Engineer: The target is a PIN domain-containing protein from Sphingomonas, and the starting design is an antibody Fv.

Target: MNLMLDTNAVLWWFEDNPRLGKARELIKSNTGGVAVSVVSLWECVIKSKTGKLQVAIERLERELADQGFERLSITRQHLARLEALVPMHRDPFDLMIIAQAQVEGYTIVTSDARFGDYPVPVIRCG

Starting design: VH: EVQLVQSGAEVKKPGASVKVSCKASGYTFTDYAMSWVRQAPGQRLEWMGYIFPLNGITKYNEKFTGRVTITRDTSASTAYMELSSLRSEDTAVYYCARARIGIVSSETEPFDYWGQGTLVTVSS VL: DIQMTQSPSSLSASVGDRVTITCRASQDVESLVNWYQQKPGKAPKLLLYYTDRLASGVPSRFSGSGSGTDYTLTISSLQPEDFATYFCQQSYDLPLTFGGGTKVEIK

In silico complex, binder last:
């Protein structure tokens, strides 16, 4: 199973946060790929600027690489999918994550129930 | 090894200010949030506020807003806490404490390393 | 502010005893409760974070449990070095708040 962690799932993974729930064992035992979008890294920087989070982005990227997580850039194919996506809510970060998961064939790990409104596989945490 | 070394004990009069330093070593200072926590004699620990050293953002417990200022000097790997308009009930041991996680340090992380504490005595 | 009510305030125990300390939050804190040990004249030491996760270097005789509002620290077999004061602390929301402490003394 190829997994894509949304922003909160990434944070909870590094925090050892119990809100990740059963998804933690799924990520640990996963034989497929685990990916984190550059969009989630961007959201972490935004949260840092508002005082919700401190992040050293170079260290975060290094830790993701050390754990074997793919850091997924935005491609033209992702933008094309995003353009065709019918938005069910107004979160541009969520919409890009959904588009990327559809293009790349990922299952999204998220706490946000609104992801279930889209034609993409979801594993709920939180 | 991670160490947090605080400045020495201080005796102050009511109405004065105190500034306590906390010098960090053994880790990348800017990667970890730093909080200040105090403990009056026989009382529970009381969180005062934090600083994110990377960007200097602070938040304070409302109980101390207007009297506490937390700063840092990244070139010296040192955090500071200044408490103004001191009263006798501010007599306490003041600790700096480092957030447990340094990769992505949320504002609510528990504290894995603590300074040795600085006794501040406020007496008339 | 989330209030953390700790009990008992003190207890006397012998080496080898099983010790249980409780902490109640004024609201659901979603298992985001931490425990510290403090010896006289020393800074607190993190024992457990997020209810049941052992901090680095902490012996396995320390364990934690709980959910919702009710949380427990257990020392399975008390050792001489465990005579100290223990504090719970919630990590759910700011301001971070601590329990009143439990002093564990030699019987």
């Amino acid at each position: 199973m190829n997994l894509m962690l949304d922003t909160n799932a990434v944070l909870w993974w590094f925090e050892d946060n119990p809100r990740l729930g059963k998804a933690r064992e799924l990520i640990k035992s996963n034989t497929g790929g685990v990916a984190v979008s550059v969009v989630s890294l961007w959201e972490c920087v935004i949260k840092s600027k508002t005082g919700k989070l401190q992040v050293a982005i170079e260290r975060l990227e290094r830790e993701l690489a050390d754990q074997g997580f793919e850091r997924l850039s935005i491609t033209r194919q992702h933008l094309a999918r995003l353009e065709a996506l019918v938005p069910m809510h107004r979160d541009p970060f969520d919409l890009m994550i959904i588009a990327q998961a559809q293009v790349e064939g990922y299952t999204i790990v998220t706490s946000d129930a609104r992801f279930g409104d889209y034609p993409v596989p979801v594993i709920r945490c939180g | 090894e991670v160490q947090l070394v605080q400045s020495g004990a201080e005796v102050k009069k009511p109405g004065a200010s105190v500034k306590v330093s906390c010098k960090a070593s053994g880790y990348t200072f800017t990667d970890y949030a730093m909080s200040w926590v105090r403990q009056a004699p026989g009382q529970r620990l009381e969180w005062m506020g934090y600083i994110f050293p990377l960007n200097g953002i602070t938040k304070y417990n409302e109980k101390f807003t207007g009297r506490v200022t937390i700063t840092r000097d990244t070139s010296a790997s040192t955090a500071y806490m200044e408490l103004s308009s001191l009263r006798s009930e501010d007599t306490a041991v003041y600790y700096c404490a480092r957030a447990r996680i340094g990769i992505v340090s949320s504002e609510t992380e528990p504290f894995d390393y603590w300074g040795q504490g600085t006794l501040v005595t406020v007496s008339s | 502010d989330i209030q953390m009510t700790q009990s008992p305030s003190s207890l006397s125990a012998s080496v080898g005893d099983r010790v249980t300390i409780t902490c109640r939050a004024s609201q659901d804190v979603e298992s985001l409760v931490n425990w510290y040990q403090q010896k006289p004249g020393k800074a607190p030491k993190l024992l457990l974070y997020y209810t049941d996760r052992l901090a680095s270097g902490v012996p396995s005789r320390f364990s934690g449990s709980g959910s919702g509002t009710d949380y427990t620290l257990t020392i399975s077999s008390l050792q001489p070095e465990d005579f100290a004061t223990y504090f719970c602390q919630q990590s759910y929301d700011l301001p971070l708040t601590f329990g009143g402490g439990t002093k564990v003394e030699i019987k």

How does the design sit on the target?

Analyst: All structures and binding outcomes here are computed predictions, not laboratory measurements. Numbering is sequential along each chain, and residues marked heavy or light are the binder's.

In CDR-H3, heavy I103 rests against target R59 and L60, and heavy V104 against target L53, V55 and L60. In CDR-H2, heavy F52 covers target G51, L53 and Q54. Heavy D31 forms a salt bridge with target R59, while heavy E109 lies near the like-charged target E15. Light Y49, Y50 and R53 gather around target D16, and light E30 pairs with target R19.

Engineer: How does V to S at heavy position 104 alter recognition of the target?

Analyst: Predicted recognition improves, and this mutant becomes the parent sequence, on which further swaps are made. Serine trades valine's nonpolar contacts for a hydrogen bond to target E15, and heavy E109 no longer sits close to that glutamate. Heavy D31 moves its salt bridge to target R62, the heavy I101 backbone bonds to target R59, and heavy S105 loses its backbone bond to target Q54. A small polar residue may let the loop settle more comfortably around target E15.

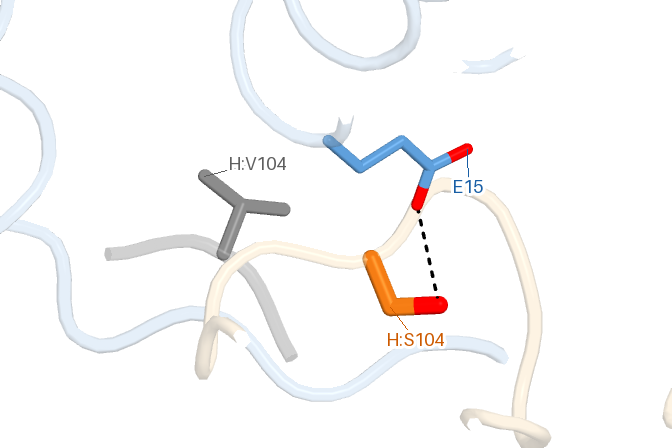
V to S at heavy 104 beside target E15, with the old binder laid onto the new pose, the old side chain gray, the new one orange and the target blue. The close-ups each come from a single predicted structure, whose polar contacts are dashed; the text counts only contacts that most of the models share.

Engineer: Do L to K at heavy position 54 and S to T at heavy position 106 reduce affinity?

Analyst: Yes, predicted affinity decreases. Lysine exchanges leucine's contact with target A56 for a salt bridge to target E58, and threonine only grazes target K52. Heavy I103 also leaves target L60, and heavy E109 again approaches target E15. The salt bridge apparently cannot offset these changes, though neither swap can be blamed alone.

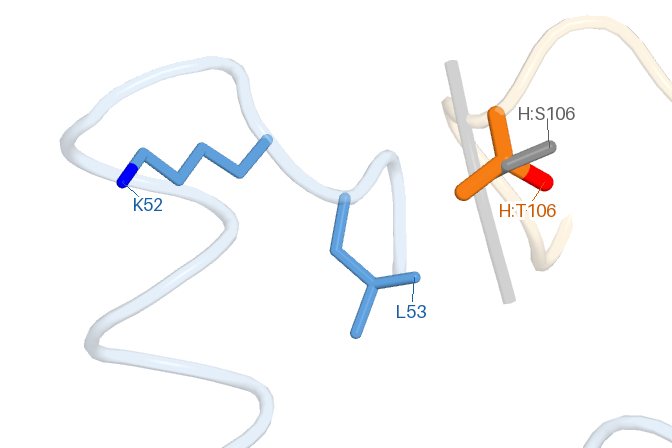
S to T at heavy 106, with target K52 and L53.

Engineer: Does the mutant with F to D at heavy position 52 and Y to T at light position 50 bind less well than the parent sequence?

Analyst: Yes, it is predicted to bind far less well. In the parent, heavy F52 lies against target Q54, V55 and A56, and light Y50 against target D16, N17 and P18. The mutant cannot be placed reliably, so its contacts are unknown. Removing the rings plausibly takes support from both chains.

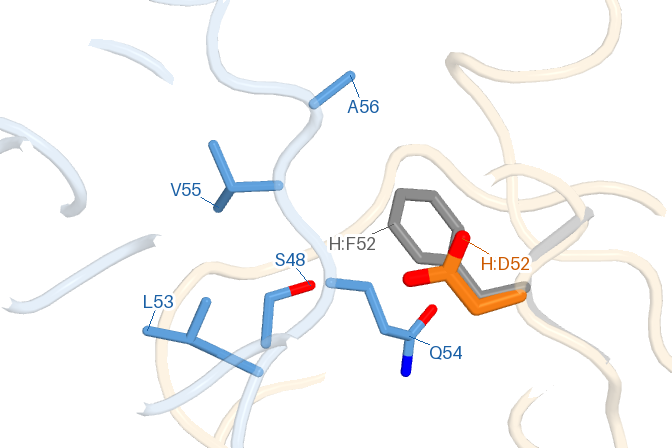
F to D at heavy 52, laid onto the parent's pose, with target S48 and L53 through A56.

Engineer: Would S to V at heavy position 105 with R to K at light position 53 be preferred over the parent sequence?

Analyst: No, the parent is expected to bind better. Heavy S105 touches target L11 and hydrogen-bonds to target W12 and E15. Valine touches target N8, L11 and W12 but makes none of those bonds. Lysine stays against target D16 without arginine's salt bridge or hydrogen bond. Lost polar contacts at either site could explain the decline.

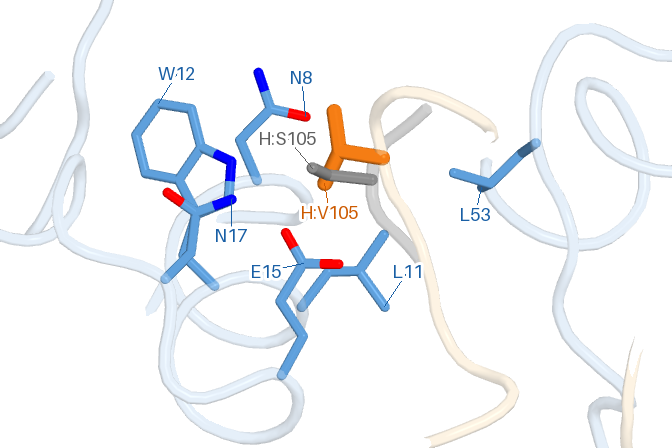
S to V at heavy 105, with target N8, L11, W12 and E15.

Engineer: Is Y to S at light position 49 better, worse or the same for binding?

Analyst: Far worse, by prediction. This framework tyrosine leans on target D16 and hydrogen-bonds to it, whereas serine makes no lasting contact. Both have a hydroxyl, so the ring's reach and surface probably matter.

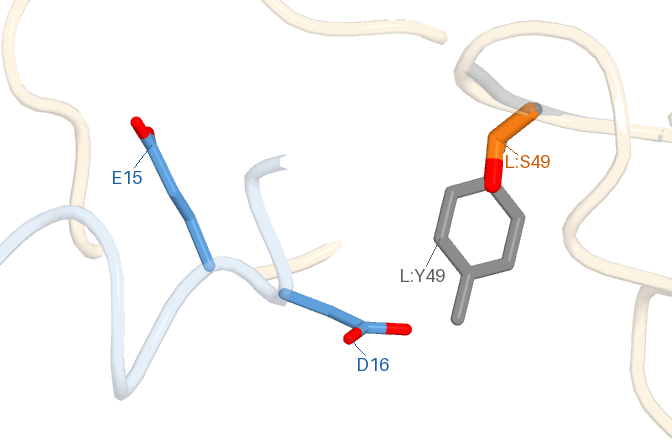
Y to S at light 49, with target E15 and D16.

Engineer: What do I to R at heavy position 101 and S to N at heavy position 105 do to recognition?

Analyst: Modelled recognition worsens sharply. Arginine gives up isoleucine's contact with target E15 and gains a salt bridge to target E63 and a bond to the target F14 backbone, but it sits near the positive target R59. Asparagine loses serine's bonds to target W12 and E15. Repulsion and lost bonds may both contribute.

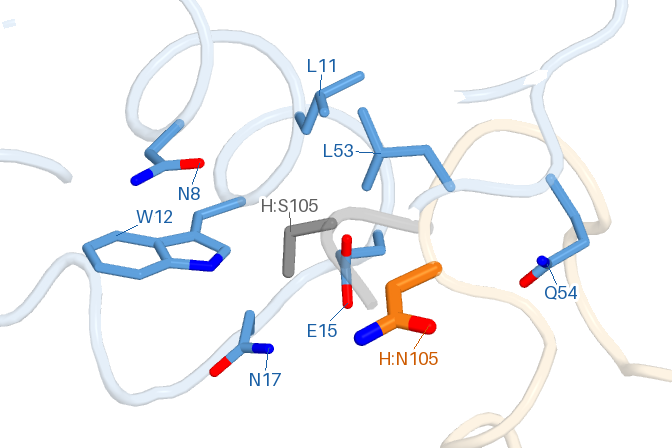
S to N at heavy 105, with target L11, W12, E15 and Q54.

Engineer: Does Y to R at light position 50 lower affinity?

Analyst: Yes, computed affinity falls. Arginine keeps contact with target P18 and bonds to the target D16 backbone, but no longer lies against target D16 and N17 as tyrosine does. Heavy R100 and I101 also lose hydrogen bonds, despite gains elsewhere in that chain. This patch seems to suit a flat ring better than a flexible, charged side chain.

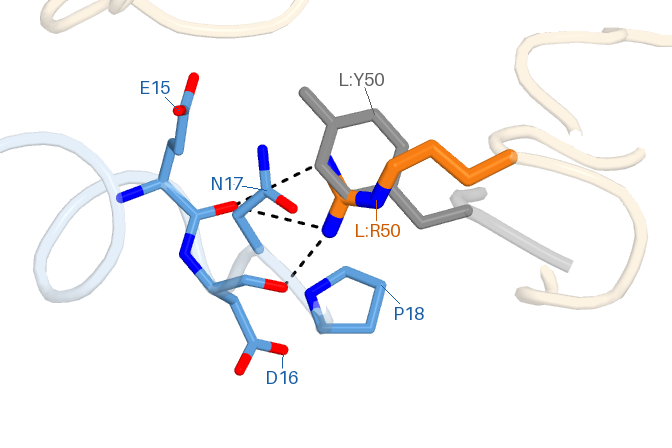
Y to R at light 50, with target E15 through P18.

Engineer: Would F to L at heavy position 52 with Y to F at light position 92 be favored for engaging the target?

Analyst: No, the parent sequence has the better predicted binding. Leucine keeps target Q54 but loses V55 and A56, and nearby heavy N55 stops bonding to target S48. Light 92 only brushes target R19 with either ring. That makes the heavy swap the likelier cause, although it is not isolated.

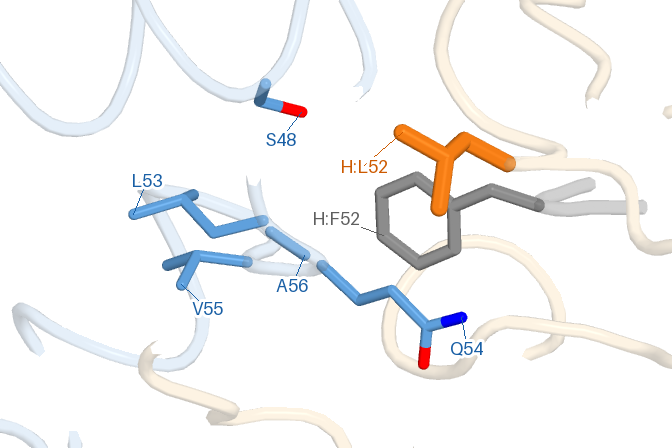
F to L at heavy 52, with target S48 and L53 through A56.

Engineer: Take A to Q at heavy position 33, I to S at heavy position 101 and L to F at light position 32. Does that mutant bind less well?

Analyst: No, it is predicted to bind better, and all three swaps enter the parent sequence. Light F32 meets target N17 and R19, where leucine meets P18. Heavy Q33 and S101 only skim target Q54 and E15, respectively, and the backbone bond from heavy 101 to target R59 goes. Heavy I103 gains contact with target L11. That contact or the broader ring may help, but no single swap can take the credit.

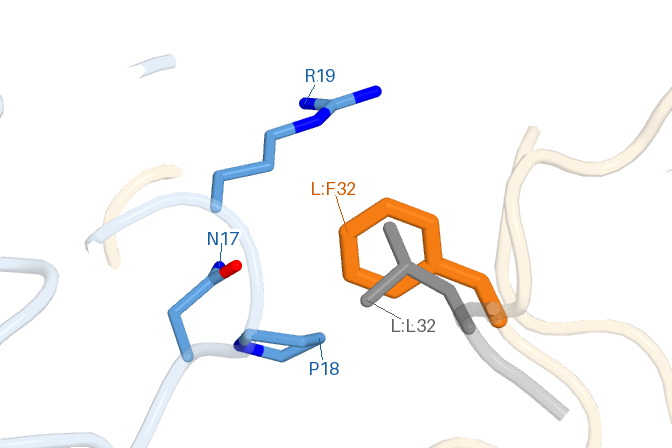
L to F at light 32, with target N17, P18 and R19.

Engineer: Is S to K at heavy position 104 with S to G at heavy position 105 better, worse or the same?

Analyst: Predicted binding is much worse. Lysine keeps the backbone bond that heavy S104 now makes to target Q54, and adds contact with target L11 and E15. Glycine loses heavy S105's hold on target L11, W12 and E15. The missing hydroxyl and a looser backbone are plausible causes, as is lysine's bulk.

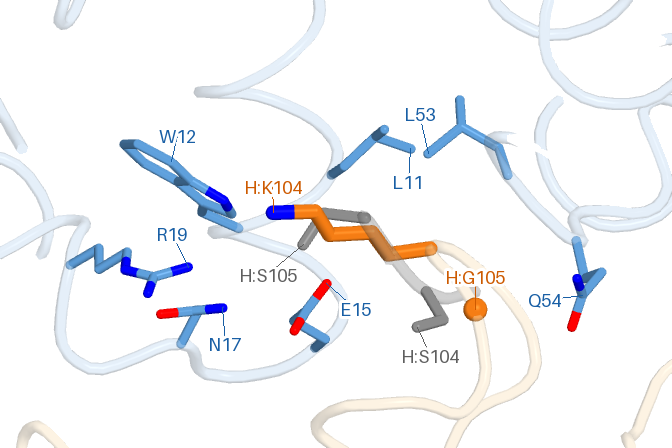
S to K at heavy 104 and S to G at heavy 105, with target L11, W12, E15 and Q54.

Engineer: How do D to E at heavy position 31 and E to D at heavy position 107 affect recognition?

Analyst: Recognition is predicted to improve, and both swaps join the parent sequence. Either acid at heavy 31 rests on target R59 and pairs with target R62. Either acid at heavy 107 just grazes target G51, K52 and Q54. These contacts do not explain the gain.

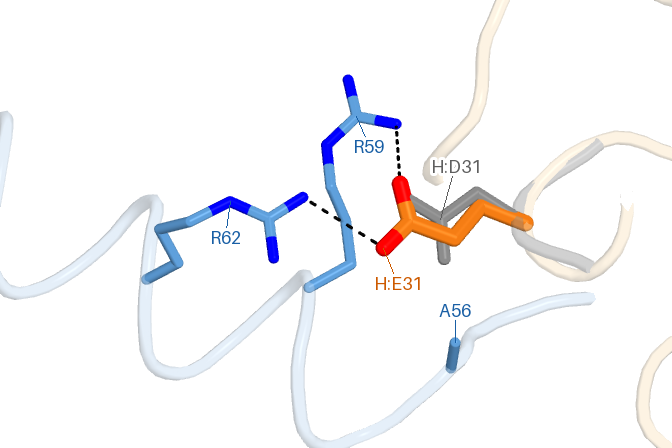
D to E at heavy 31, with target A56, R59 and R62.

Engineer: Do S to Y at heavy position 104, S to V at heavy position 105 and S to W at heavy position 106 reduce affinity?

Analyst: Yes, expected affinity drops steeply. Tyrosine and tryptophan replace lightly engaged serines and reach target Q54 and K52, respectively. Valine keeps target L11 but loses the bonds to W12 and E15. Heavy I57 also leaves target K49 and G51, and heavy I103 leaves target L60, suggesting that the added bulk disturbs the wider fit.

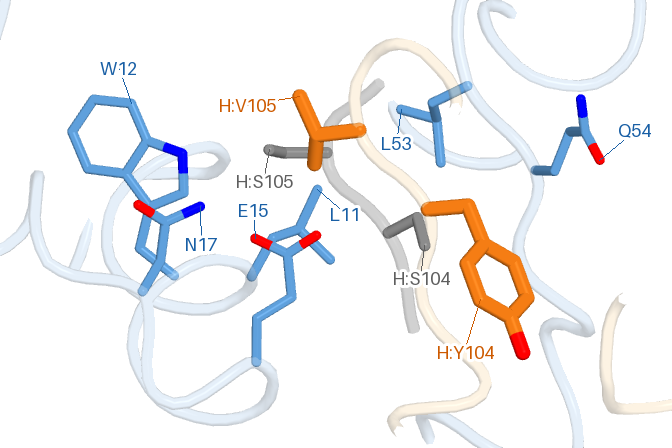
S to Y at heavy 104 and S to V at heavy 105, with target L11, W12, E15 and Q54.

Engineer: With E to D at heavy position 31, I to V at heavy position 103 and D to E at heavy position 107, is binding weaker?

Analyst: Yes, modelled binding is weaker. Heavy I103 spans target L11, F14, R59, L60 and E63, while valine here keeps only L11 and F14. Heavy D31 adds a salt bridge to target R59, and heavy E107 stays peripheral. Reduced packing may matter, but the acid swaps also undo the previous gain.

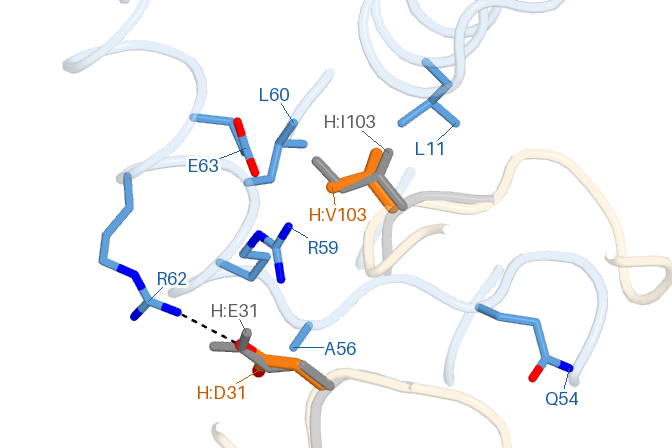
I to V at heavy 103 and E to D at heavy 31, with target L11, R59, L60, R62 and E63.

Engineer: Would F to Q at heavy position 52 with I to F at heavy position 103 be preferred?

Analyst: No, the parent sequence is predicted to bind better. Glutamine retains target Q54 but loses V55. Phenylalanine at heavy 103 gains target V55, loses L11 and keeps isoleucine's other partners. Either the missing ring at heavy 52 or the altered fit at heavy 103 could be responsible.

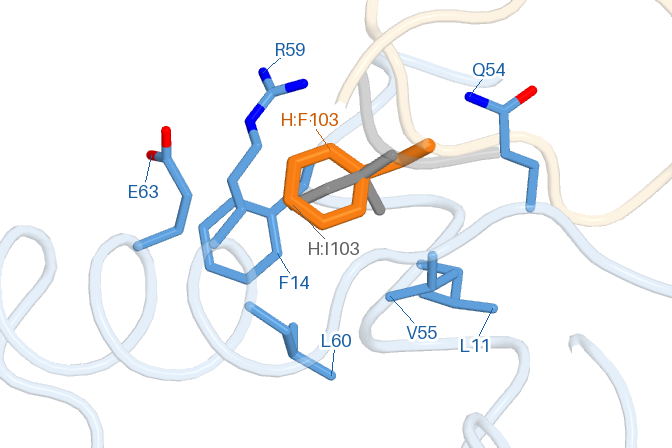
I to F at heavy 103, with target L11, F14, V55, R59, L60 and E63.

Engineer: Consider S to T at heavy position 104, S to P at heavy position 106 and E to D at light position 30. Better, worse or the same?

Analyst: Worse, in the prediction. Threonine adds a backbone bond to target Q54, proline remains marginal, and light D30 preserves the salt bridge to target R19. However, heavy S105 loses its contact with target L11 and its bond to target W12. Its stiffer neighbors may pull it out of place.

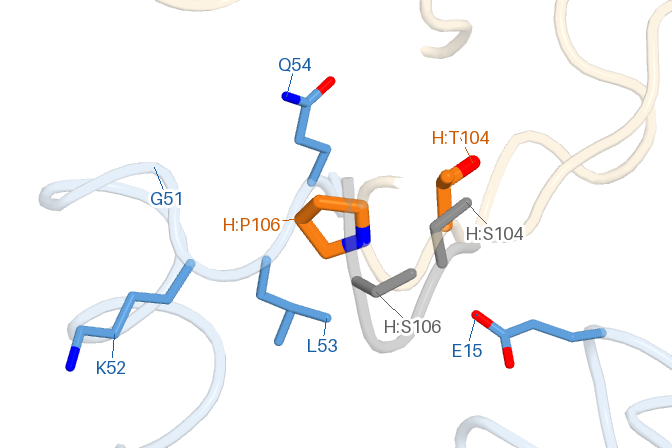
S to T at heavy 104 and S to P at heavy 106, with target E15 and G51 through Q54.

Engineer: How does recognition respond to F to H at heavy position 52 and Y to H at light position 49?

Analyst: Predicted recognition worsens greatly. Heavy H52 keeps target Q54 but not V55. Light H49 still hydrogen-bonds to target D16 but no longer lies against it. The smaller, more polar rings seem to offer too little surface, even with that bond retained.

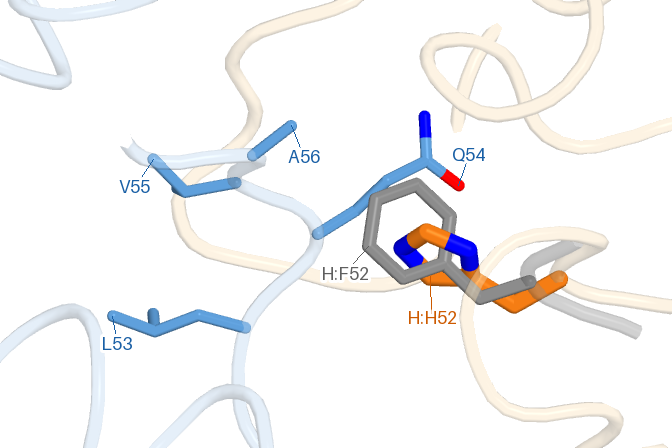
F to H at heavy 52, with target L53 through A56.

Engineer: Do E to D at heavy position 31, I to V at heavy position 103 and S to P at heavy position 104 reduce affinity?

Analyst: No, computed affinity seems about steady, and the parent sequence stays. Aspartate adds a salt bridge to target R59, and valine loses only target L11. Proline settles against target Q54, which serine merely brushes, and light Y50 gains a bond to target E15. Gains and losses may cancel, so valine at heavy 103 appears tolerable in this setting.

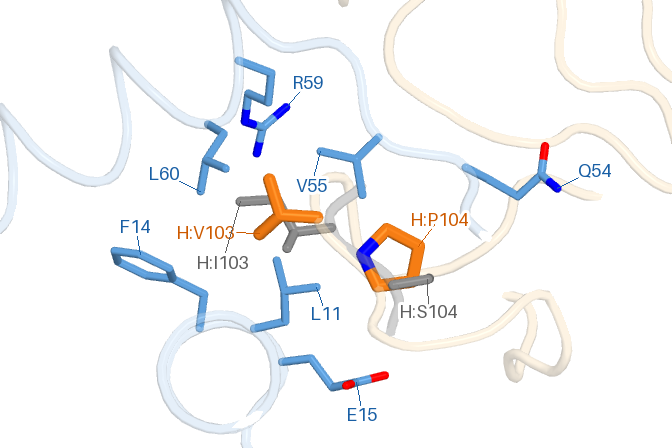
I to V at heavy 103 and S to P at heavy 104, with target L11, F14, Q54, R59 and L60.

Engineer: Which design comes out best overall?

Analyst: The current parent sequence, which is predicted to bind far better than the start and has a confidently modelled interface. Its heavy chain carries D to E at 31, A to Q at 33, I to S at 101, V to S at 104 and E to D at 107. Its light chain carries L to F at 32.

Final design: VH: EVQLVQSGAEVKKPGASVKVSCKASGYTFTEYQMSWVRQAPGQRLEWMGYIFPLNGITKYNEKFTGRVTITRDTSASTAYMELSSLRSEDTAVYYCARARSGISSSDTEPFDYWGQGTLVTVSS VL: DIQMTQSPSSLSASVGDRVTITCRASQDVESFVNWYQQKPGKAPKLLLYYTDRLASGVPSRFSGSGSGTDYTLTISSLQPEDFATYFCQQSYDLPLTFGGGTKVEIK

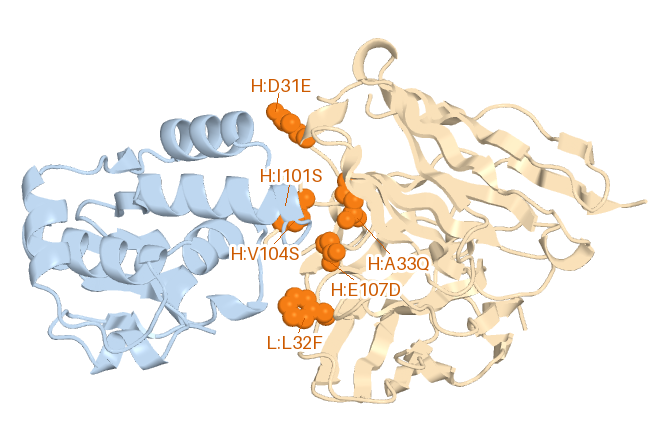
The final complex, with the target pale blue, the binder pale orange and side chains that differ from the start as orange spheres.

Engineer: What does this target want from a binder?

Analyst: Along target D16 to R19, the predictions favor aromatic surface. The clearest cases are the tyrosines at light 49 and 50, each supported by a lone swap. Light F32 extends that surface, while light R53 and E30 complement the charges of target D16 and R19.

On the heavy chain, they favor phenylalanine at 52 against target Q54 and V55, an acid at 31 facing target R62, and a branched aliphatic residue at 103 between the target helices bearing F14 and L60. Serine is preferred to valine at heavy 104, and serine at heavy 105 supplies the hydrogen bonds to target W12 and E15. Apart from position 104, these heavy-chain preferences are inferred from combined swaps.

The predictions argue against shrinking the interface rings, loading heavy 104 to 106 with bulky residues, and replacing or displacing heavy S105. They also discourage adding a salt bridge at the cost of existing packing and hydrogen bonds.